Client: The target is a DUF1801 domain-containing protein from Methanobacteriales.

Its sequence is: MAERVKLDEYLGDYPRDIQILSRKLRDLILDIEPEFDEVIRWNNLTYGRGKMLMAIVIHKKHLNLEFANGRSLVESGFPLEGTGKNLRHLKILTEPDLESDLLRKIIKKIHRNRFK

The starting minibinder is: MLTPEEKENLFGQMYLSGLADVAANMTEEEIKAEIRKRFEAKGVEVTDEEVEKLYQLYVDFELN

Backbone model:
Amino acid sequence: MAERVKLDEYLGDYPRDIQILSRKLRDLILDIEPEFDEVIRWNNLTYGRGKMLMAIVIHKKHLNLEFANGRSLVESGFPLEGTGKNLRHLKILTEPDLESDLLRKIIKKIHRNRFK
Amino acid sequence: MLTPEEKENLFGQMYLSGLADVAANMTEEEIKAEIRKRFEAKGVEVTDEEVEKLYQLYVDFELN
Repeated sequence: MAERVKLDEYLGDYPRDIQILSRKLRDLILDIEPEFDEVIRWNNLTYGRGKMLMAIVIHKKHLNLEFANGRSLVESGFPLEGTGKNLRHLKILTEPDLESDLLRKIIKKIHRNRFK
Repeated sequence: MLTPEEKENLFGQMYLSGLADVAANMTEEEIKAEIRKRFEAKGVEVTDEEVEKLYQLYVDFELN
């Protein structure tokens, strides 16, 4: 059974716009894979199966969705930012950024890669 | 003085906000030095043992 973070308590002090984006991004992730673990780590919401695959990282006026296997996603053709060995991210500034097919395809790809 | 848990949280924030990018082509000792440098910049003291534990977290996330 996947335990869920009490999102109101976690987000309590953040600006309203950040709270709306965070809730929508979290809902999108769990809509695609309801069986992801949801764990707070390093004060961030994280999602995965047995380890962190994605993290929602809150910045002052935007979110980054961070991908642990981001290098492999870039090699598969997804346009991500970052220069780490593996870590990559997408910047999410506004609600339209959450409605893109690109974001949905990336999250579905992460799920598919875990079951190859 | 920060607790071990607070230092781990600070490290994770550093990792997600830029250390992962910087460390990509560094040796183990260079990464440990970068961790010390970033903690010192925040005014937070770390022991050699703490830096070793934080380096192991970096390895665990980049290799797992």

Consultant: All structures and binding outcomes here come from computation, not measurement.

Client: Would methionine in place of Asp21 make the binder better?

Consultant: Probably not; it looks far worse. The binder's Asp21 hydrogen-bonds to the target's loop backbone at Thr83 and Gly84. Methionine cannot match those bonds, which may be why no reliable binding arrangement emerges.

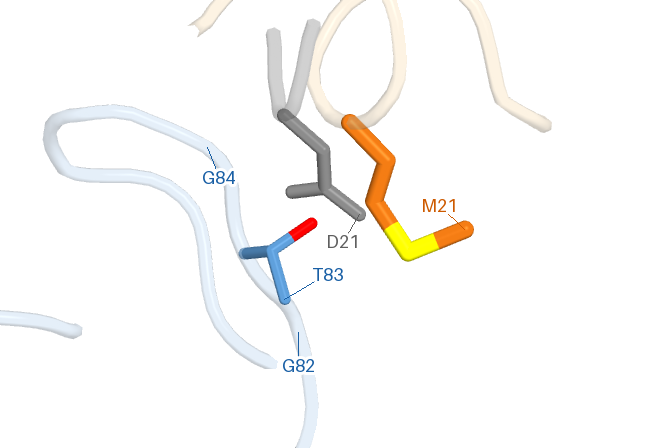
Methionine in place of Asp21 near target Gly82, Thr83 and Gly84, with the old side chain gray, the new orange and the target blue. In every panel, a dashed line is a polar contact in that particular model; the text follows the consensus of the predictions, so the two can differ.

Client: Does aspartate in place of Asn9 improve recognition?

Consultant: No; predicted recognition is about the same. Both similarly sized side chains rest against the target's Trp42, so the charge seems tolerable here. Asn9 stays.

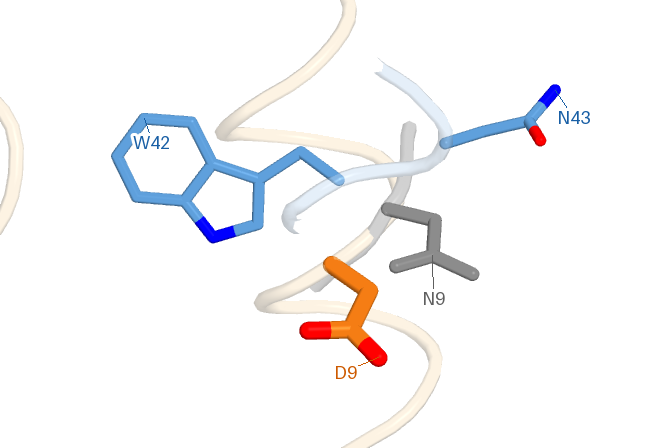
Aspartate in place of Asn9, with target Trp42 and Asn43.

Client: How would tyrosine in place of Phe11, with glutamate in place of both Asp21 and Ala24, fare?

Consultant: Likely far worse than the starting design, with no dependable fit. Phe11 has no steady target contact, while Ala24 sits against the target's Gly84. Longer side chains at 21 and 24 may crowd that loop, but no substitution can be blamed individually.

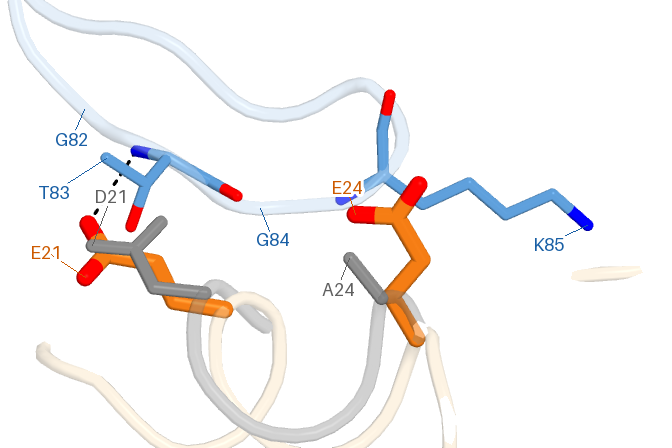
Glutamate in place of Asp21 and Ala24, with target Gly82 through Lys85.

Client: With glutamate in place of Gly12, is binding tightened or loosened?

Consultant: Greatly loosened, by the look of the prediction. The binder's Gly12 only grazes the target's Trp42, and the candidate finds no convincing position. Glycine may leave room that the indole ring needs.

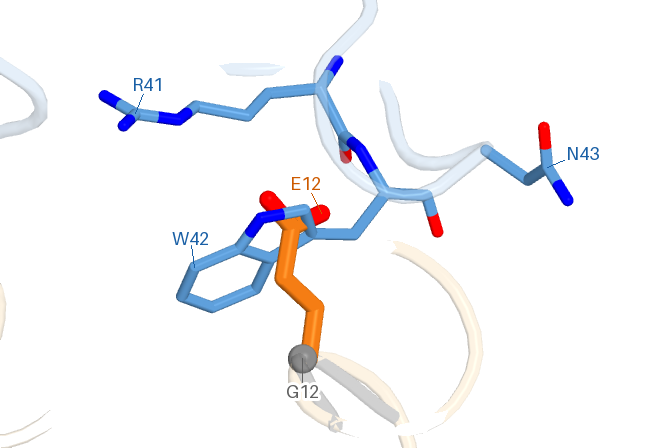
Glutamate in place of Gly12, overlaid on the earlier design's pose, with target Arg41, Trp42 and Asn43.

Client: Would histidine in place of Asn9 help?

Consultant: Probably not; it looks worse. Asn9 lies against the target's Trp42, whereas histidine leaves the placement uncertain. Its ring may fit less easily than the smaller asparagine or aspartate.

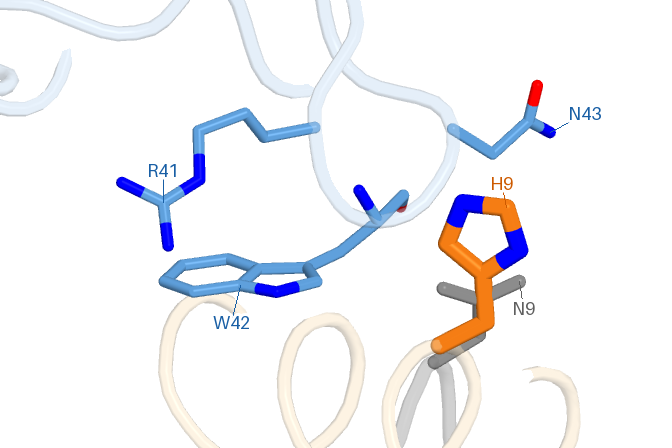
Histidine in place of Asn9, with target Arg41, Trp42 and Asn43.

Client: Do leucine in place of Gly12, histidine in place of Asp21 and proline in place of Glu62 improve recognition?

Consultant: No, predicted recognition worsens sharply, and no credible complex forms. Leucine adds bulk near the target's Trp42, histidine replaces the carboxylate bonded to its Thr83 and Gly84, and proline removes the one bonded to its Asn86 backbone. Any of these could be responsible.

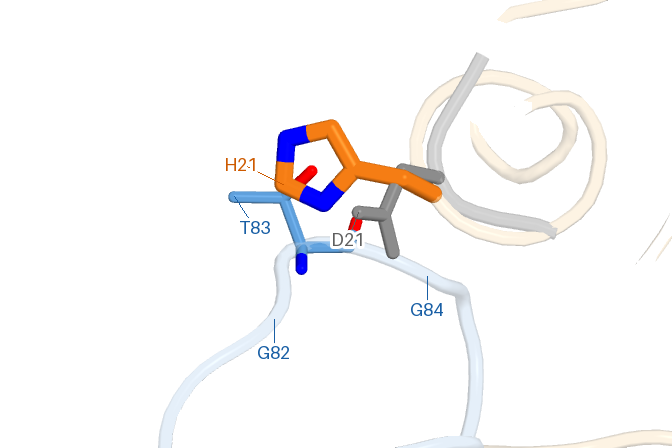
Histidine in place of Asp21, overlaid on the earlier design's pose, with target Gly82, Thr83 and Gly84.

Client: How would methionine in place of Glu8, leucine in place of Tyr15 and phenylalanine in place of Leu16 fare?

Consultant: Likely far better, making this the best design so far. Met8 lies against the target's Trp42, which Glu8 only brushed. Leu15 keeps tyrosine's contact with Trp42 but gives up Leu87. Phe16 meets the target's Trp42, Val57, Glu66 and Leu87, as leucine did, perhaps filling that largely hydrophobic patch more fully. The binder's Phe61 and Glu62 also now reach Leu87. The credit cannot be divided from this candidate alone.

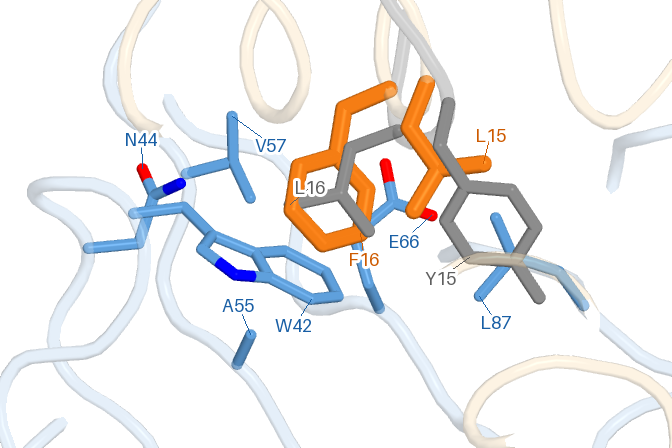
Phenylalanine in place of Leu16 and leucine in place of Tyr15, with target Trp42, Val57, Glu66 and Leu87.

Client: On this new design, does aspartate in place of Asn9 tighten or loosen binding?

Consultant: It is predicted to loosen it. Asn9 now touches the target's Trp42 and Asn43 and hydrogen-bonds to the Asn43 backbone; aspartate only rests against Asn43. Losing the amide's hydrogen-bond donor may matter now that this bond exists, which would explain why the same substitution was harmless earlier.

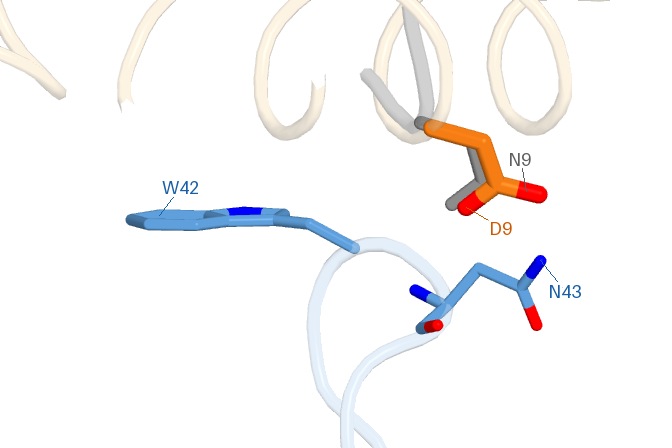
Aspartate in place of Asn9, with target Trp42 and Asn43.

Client: Would glutamate in place of Met8 make the binder better?

Consultant: Probably, yes, and this reversion becomes the best design so far. Glutamate makes less contact with the target's Trp42 than methionine, so the contacts don't explain the gain. It does suggest that the earlier improvement came from Leu15, Phe16 or both.

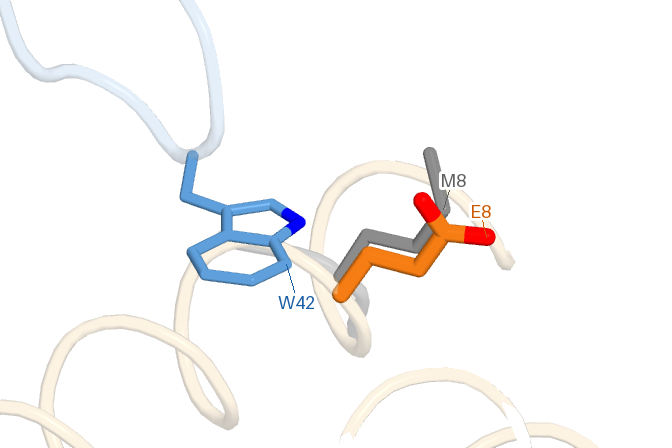
Glutamate in place of Met8, with target Trp42.

Client: Does arginine in place of Glu62 improve recognition?

Consultant: No, it is predicted to be far worse, with no settled placement. The binder's Glu62, on its fourth helix, hydrogen-bonds to the target's backbone at Lys85, Asn86 and Leu87. A carboxylate suits backbone NH groups and a nearby lysine; positively charged arginine presumably suits neither.

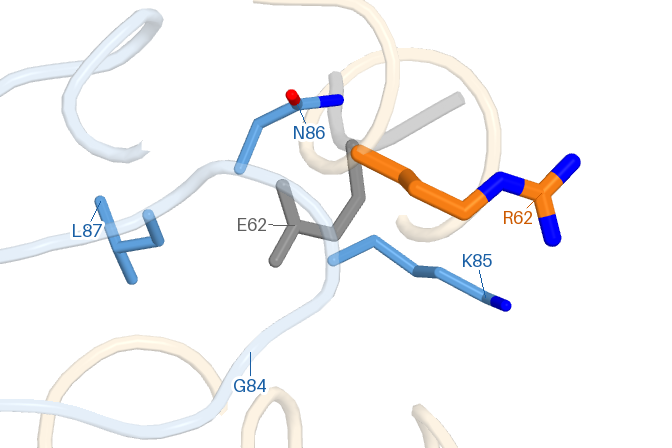
Arginine in place of Glu62, overlaid on the earlier design's pose, with target Gly84 through Leu87.

Client: How would tryptophan in place of Asp21 fare?

Consultant: Likely far worse than the best design so far. Tryptophan still touches the target's Thr83, but the hydrogen bonds to the Thr83 and Gly84 backbone disappear. As with methionine, greasy bulk seems a poor substitute for a short hydrogen-bond acceptor.

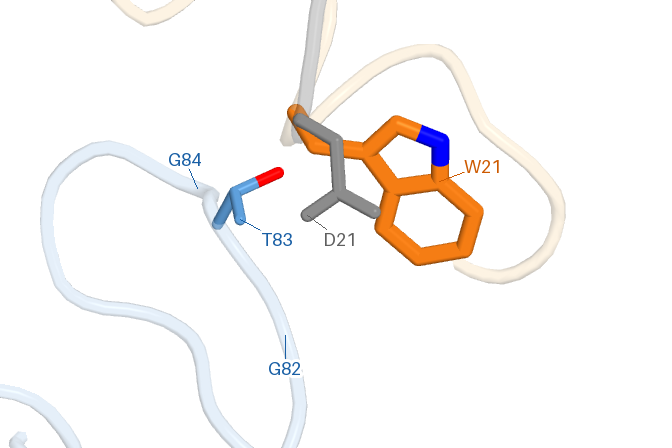
Tryptophan in place of Asp21, with target Gly82, Thr83 and Gly84.

Client: With isoleucine in place of Phe16, arginine in place of Ala24 and alanine in place of Leu57, is binding tightened or loosened?

Consultant: Greatly loosened in the prediction, which yields no trustworthy arrangement. Phe16 occupies the hydrophobic patch, Ala24 nestles against the target's Gly84 and Lys85, and the binder's Leu57 skims Trp42. Arginine could crowd or repel Lys85, and the smaller side chains could leave gaps, but these effects aren't separated.

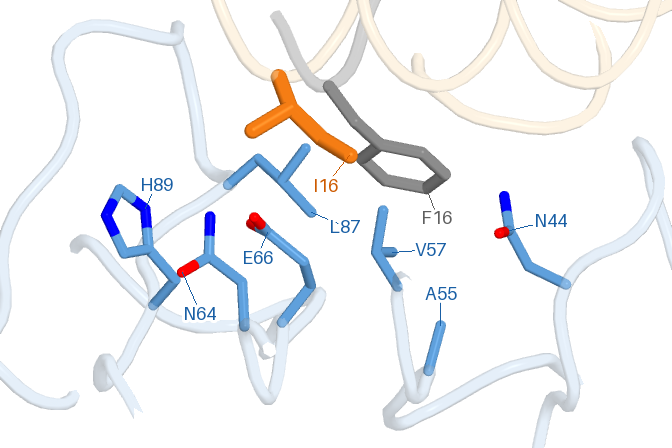
Isoleucine in place of Phe16, with target residues including Val57, Glu66 and Leu87.

Client: Would histidine in place of Gly12, serine in place of Phe61 and lysine in place of Glu62 help?

Consultant: Probably not; the candidate looks far worse and has no clear docking position. Histidine adds bulk near the target's Trp42, serine removes a ring lying against its Trp42, Met52 and Leu87, and lysine reverses the charge beside its Lys85. Each is a plausible cause.

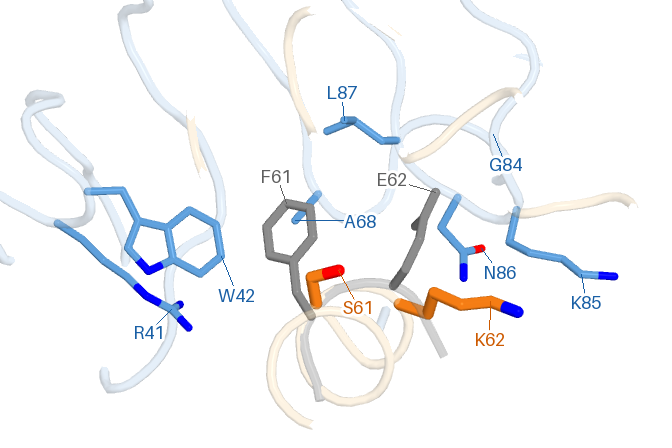
Lysine in place of Glu62 and serine in place of Phe61, overlaid on the earlier design's pose, with target Trp42, Lys85, Asn86 and Leu87.

Client: Does arginine in place of Ser17 improve recognition?

Consultant: Yes, predicted recognition improves, giving the best design so far. Ser17, in a binder loop, hardly reaches the target's His59. Arginine's longer side chain hydrogen-bonds to the target's Ile58 backbone, plausibly adding an anchor on that strand. The binder's Glu8 also gains a hydrogen bond to Trp42, and Phe16 reaches the target's Ala55.

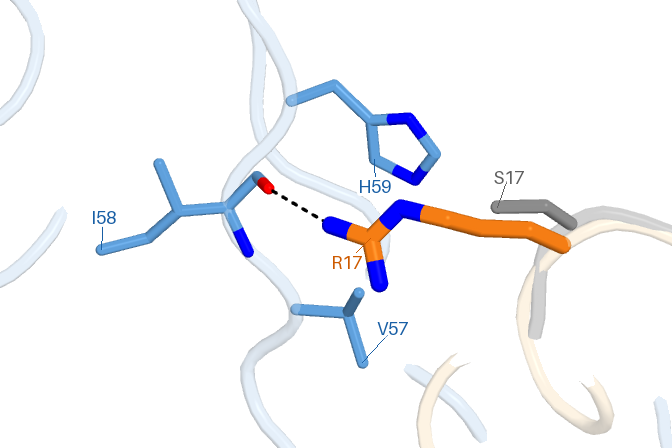
Arginine in place of Ser17, with target Val57, Ile58 and His59.

Client: How would methionine in place of Phe61 fare?

Consultant: Likely worse than the best design so far. Methionine still meets the target's Trp42, Met52 and Leu87, but other contacts go: the binder's Glu8 with Trp42, Phe16 with Ala55, and Ala20 with Leu87. The rigid ring may brace the interface better than a flexible chain.

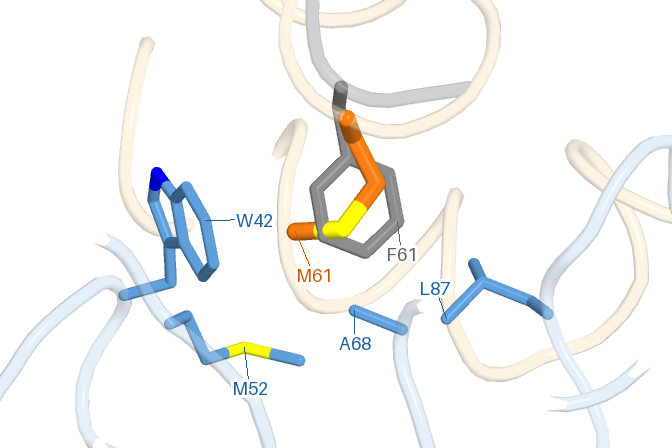
Methionine in place of Phe61, with target Trp42, Met52, Ala68 and Leu87.

Client: With only isoleucine in place of Phe16, is binding tightened or loosened?

Consultant: Seemingly neither, in the prediction. Isoleucine keeps the target's Trp42, Val57 and Glu66, gains Met52, and loses Asn44, Ala55 and Leu87. The binder's Gln13 picks up Trp42 and Asn43, perhaps compensating for Glu8's lost hydrogen bond. An aromatic ring therefore seems optional here, and Phe16 stays.

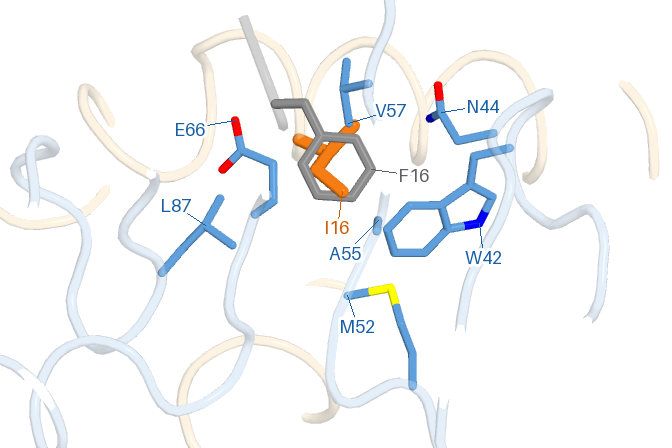
Isoleucine in place of Phe16, with target Trp42, Met52, Val57, Glu66 and Leu87.

Client: Which design is best overall?

Consultant: The one with leucine in place of Tyr15, phenylalanine in place of Leu16 and arginine in place of Ser17. It is predicted to bind far better than the start, with a confidently modelled interface.

Its sequence is: MLTPEEKENLFGQMLFRGLADVAANMTEEEIKAEIRKRFEAKGVEVTDEEVEKLYQLYVDFELN

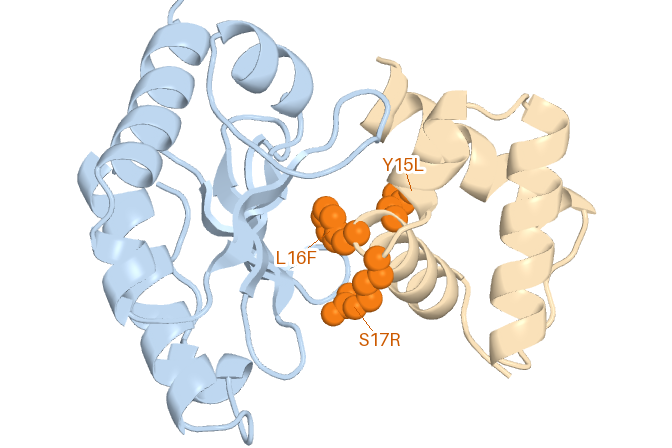
The final complex, target pale blue and binder pale orange, with side chains that differ from the start as orange spheres.

Client: What does this target want from a binder?

Consultant: The predictions favor hydrophobic packing around the target's Trp42 and Leu87, supported by hydrogen bonds to its backbone. On the binder, that means leucine at 15, phenylalanine or isoleucine at 16, and phenylalanine rather than methionine at 61. Asp21 and Glu62 supply carboxylates to the target's loop from Thr83 to Leu87, while Arg17 reaches its Ile58 backbone. Asparagine is preferred at 9, and glutamate over methionine at 8.

The predictions argue against a side chain at 12, bulky replacements for Asp21 and positive charge at 62. Keeping Ala24 small also looks prudent, though it is only ever changed alongside other substitutions.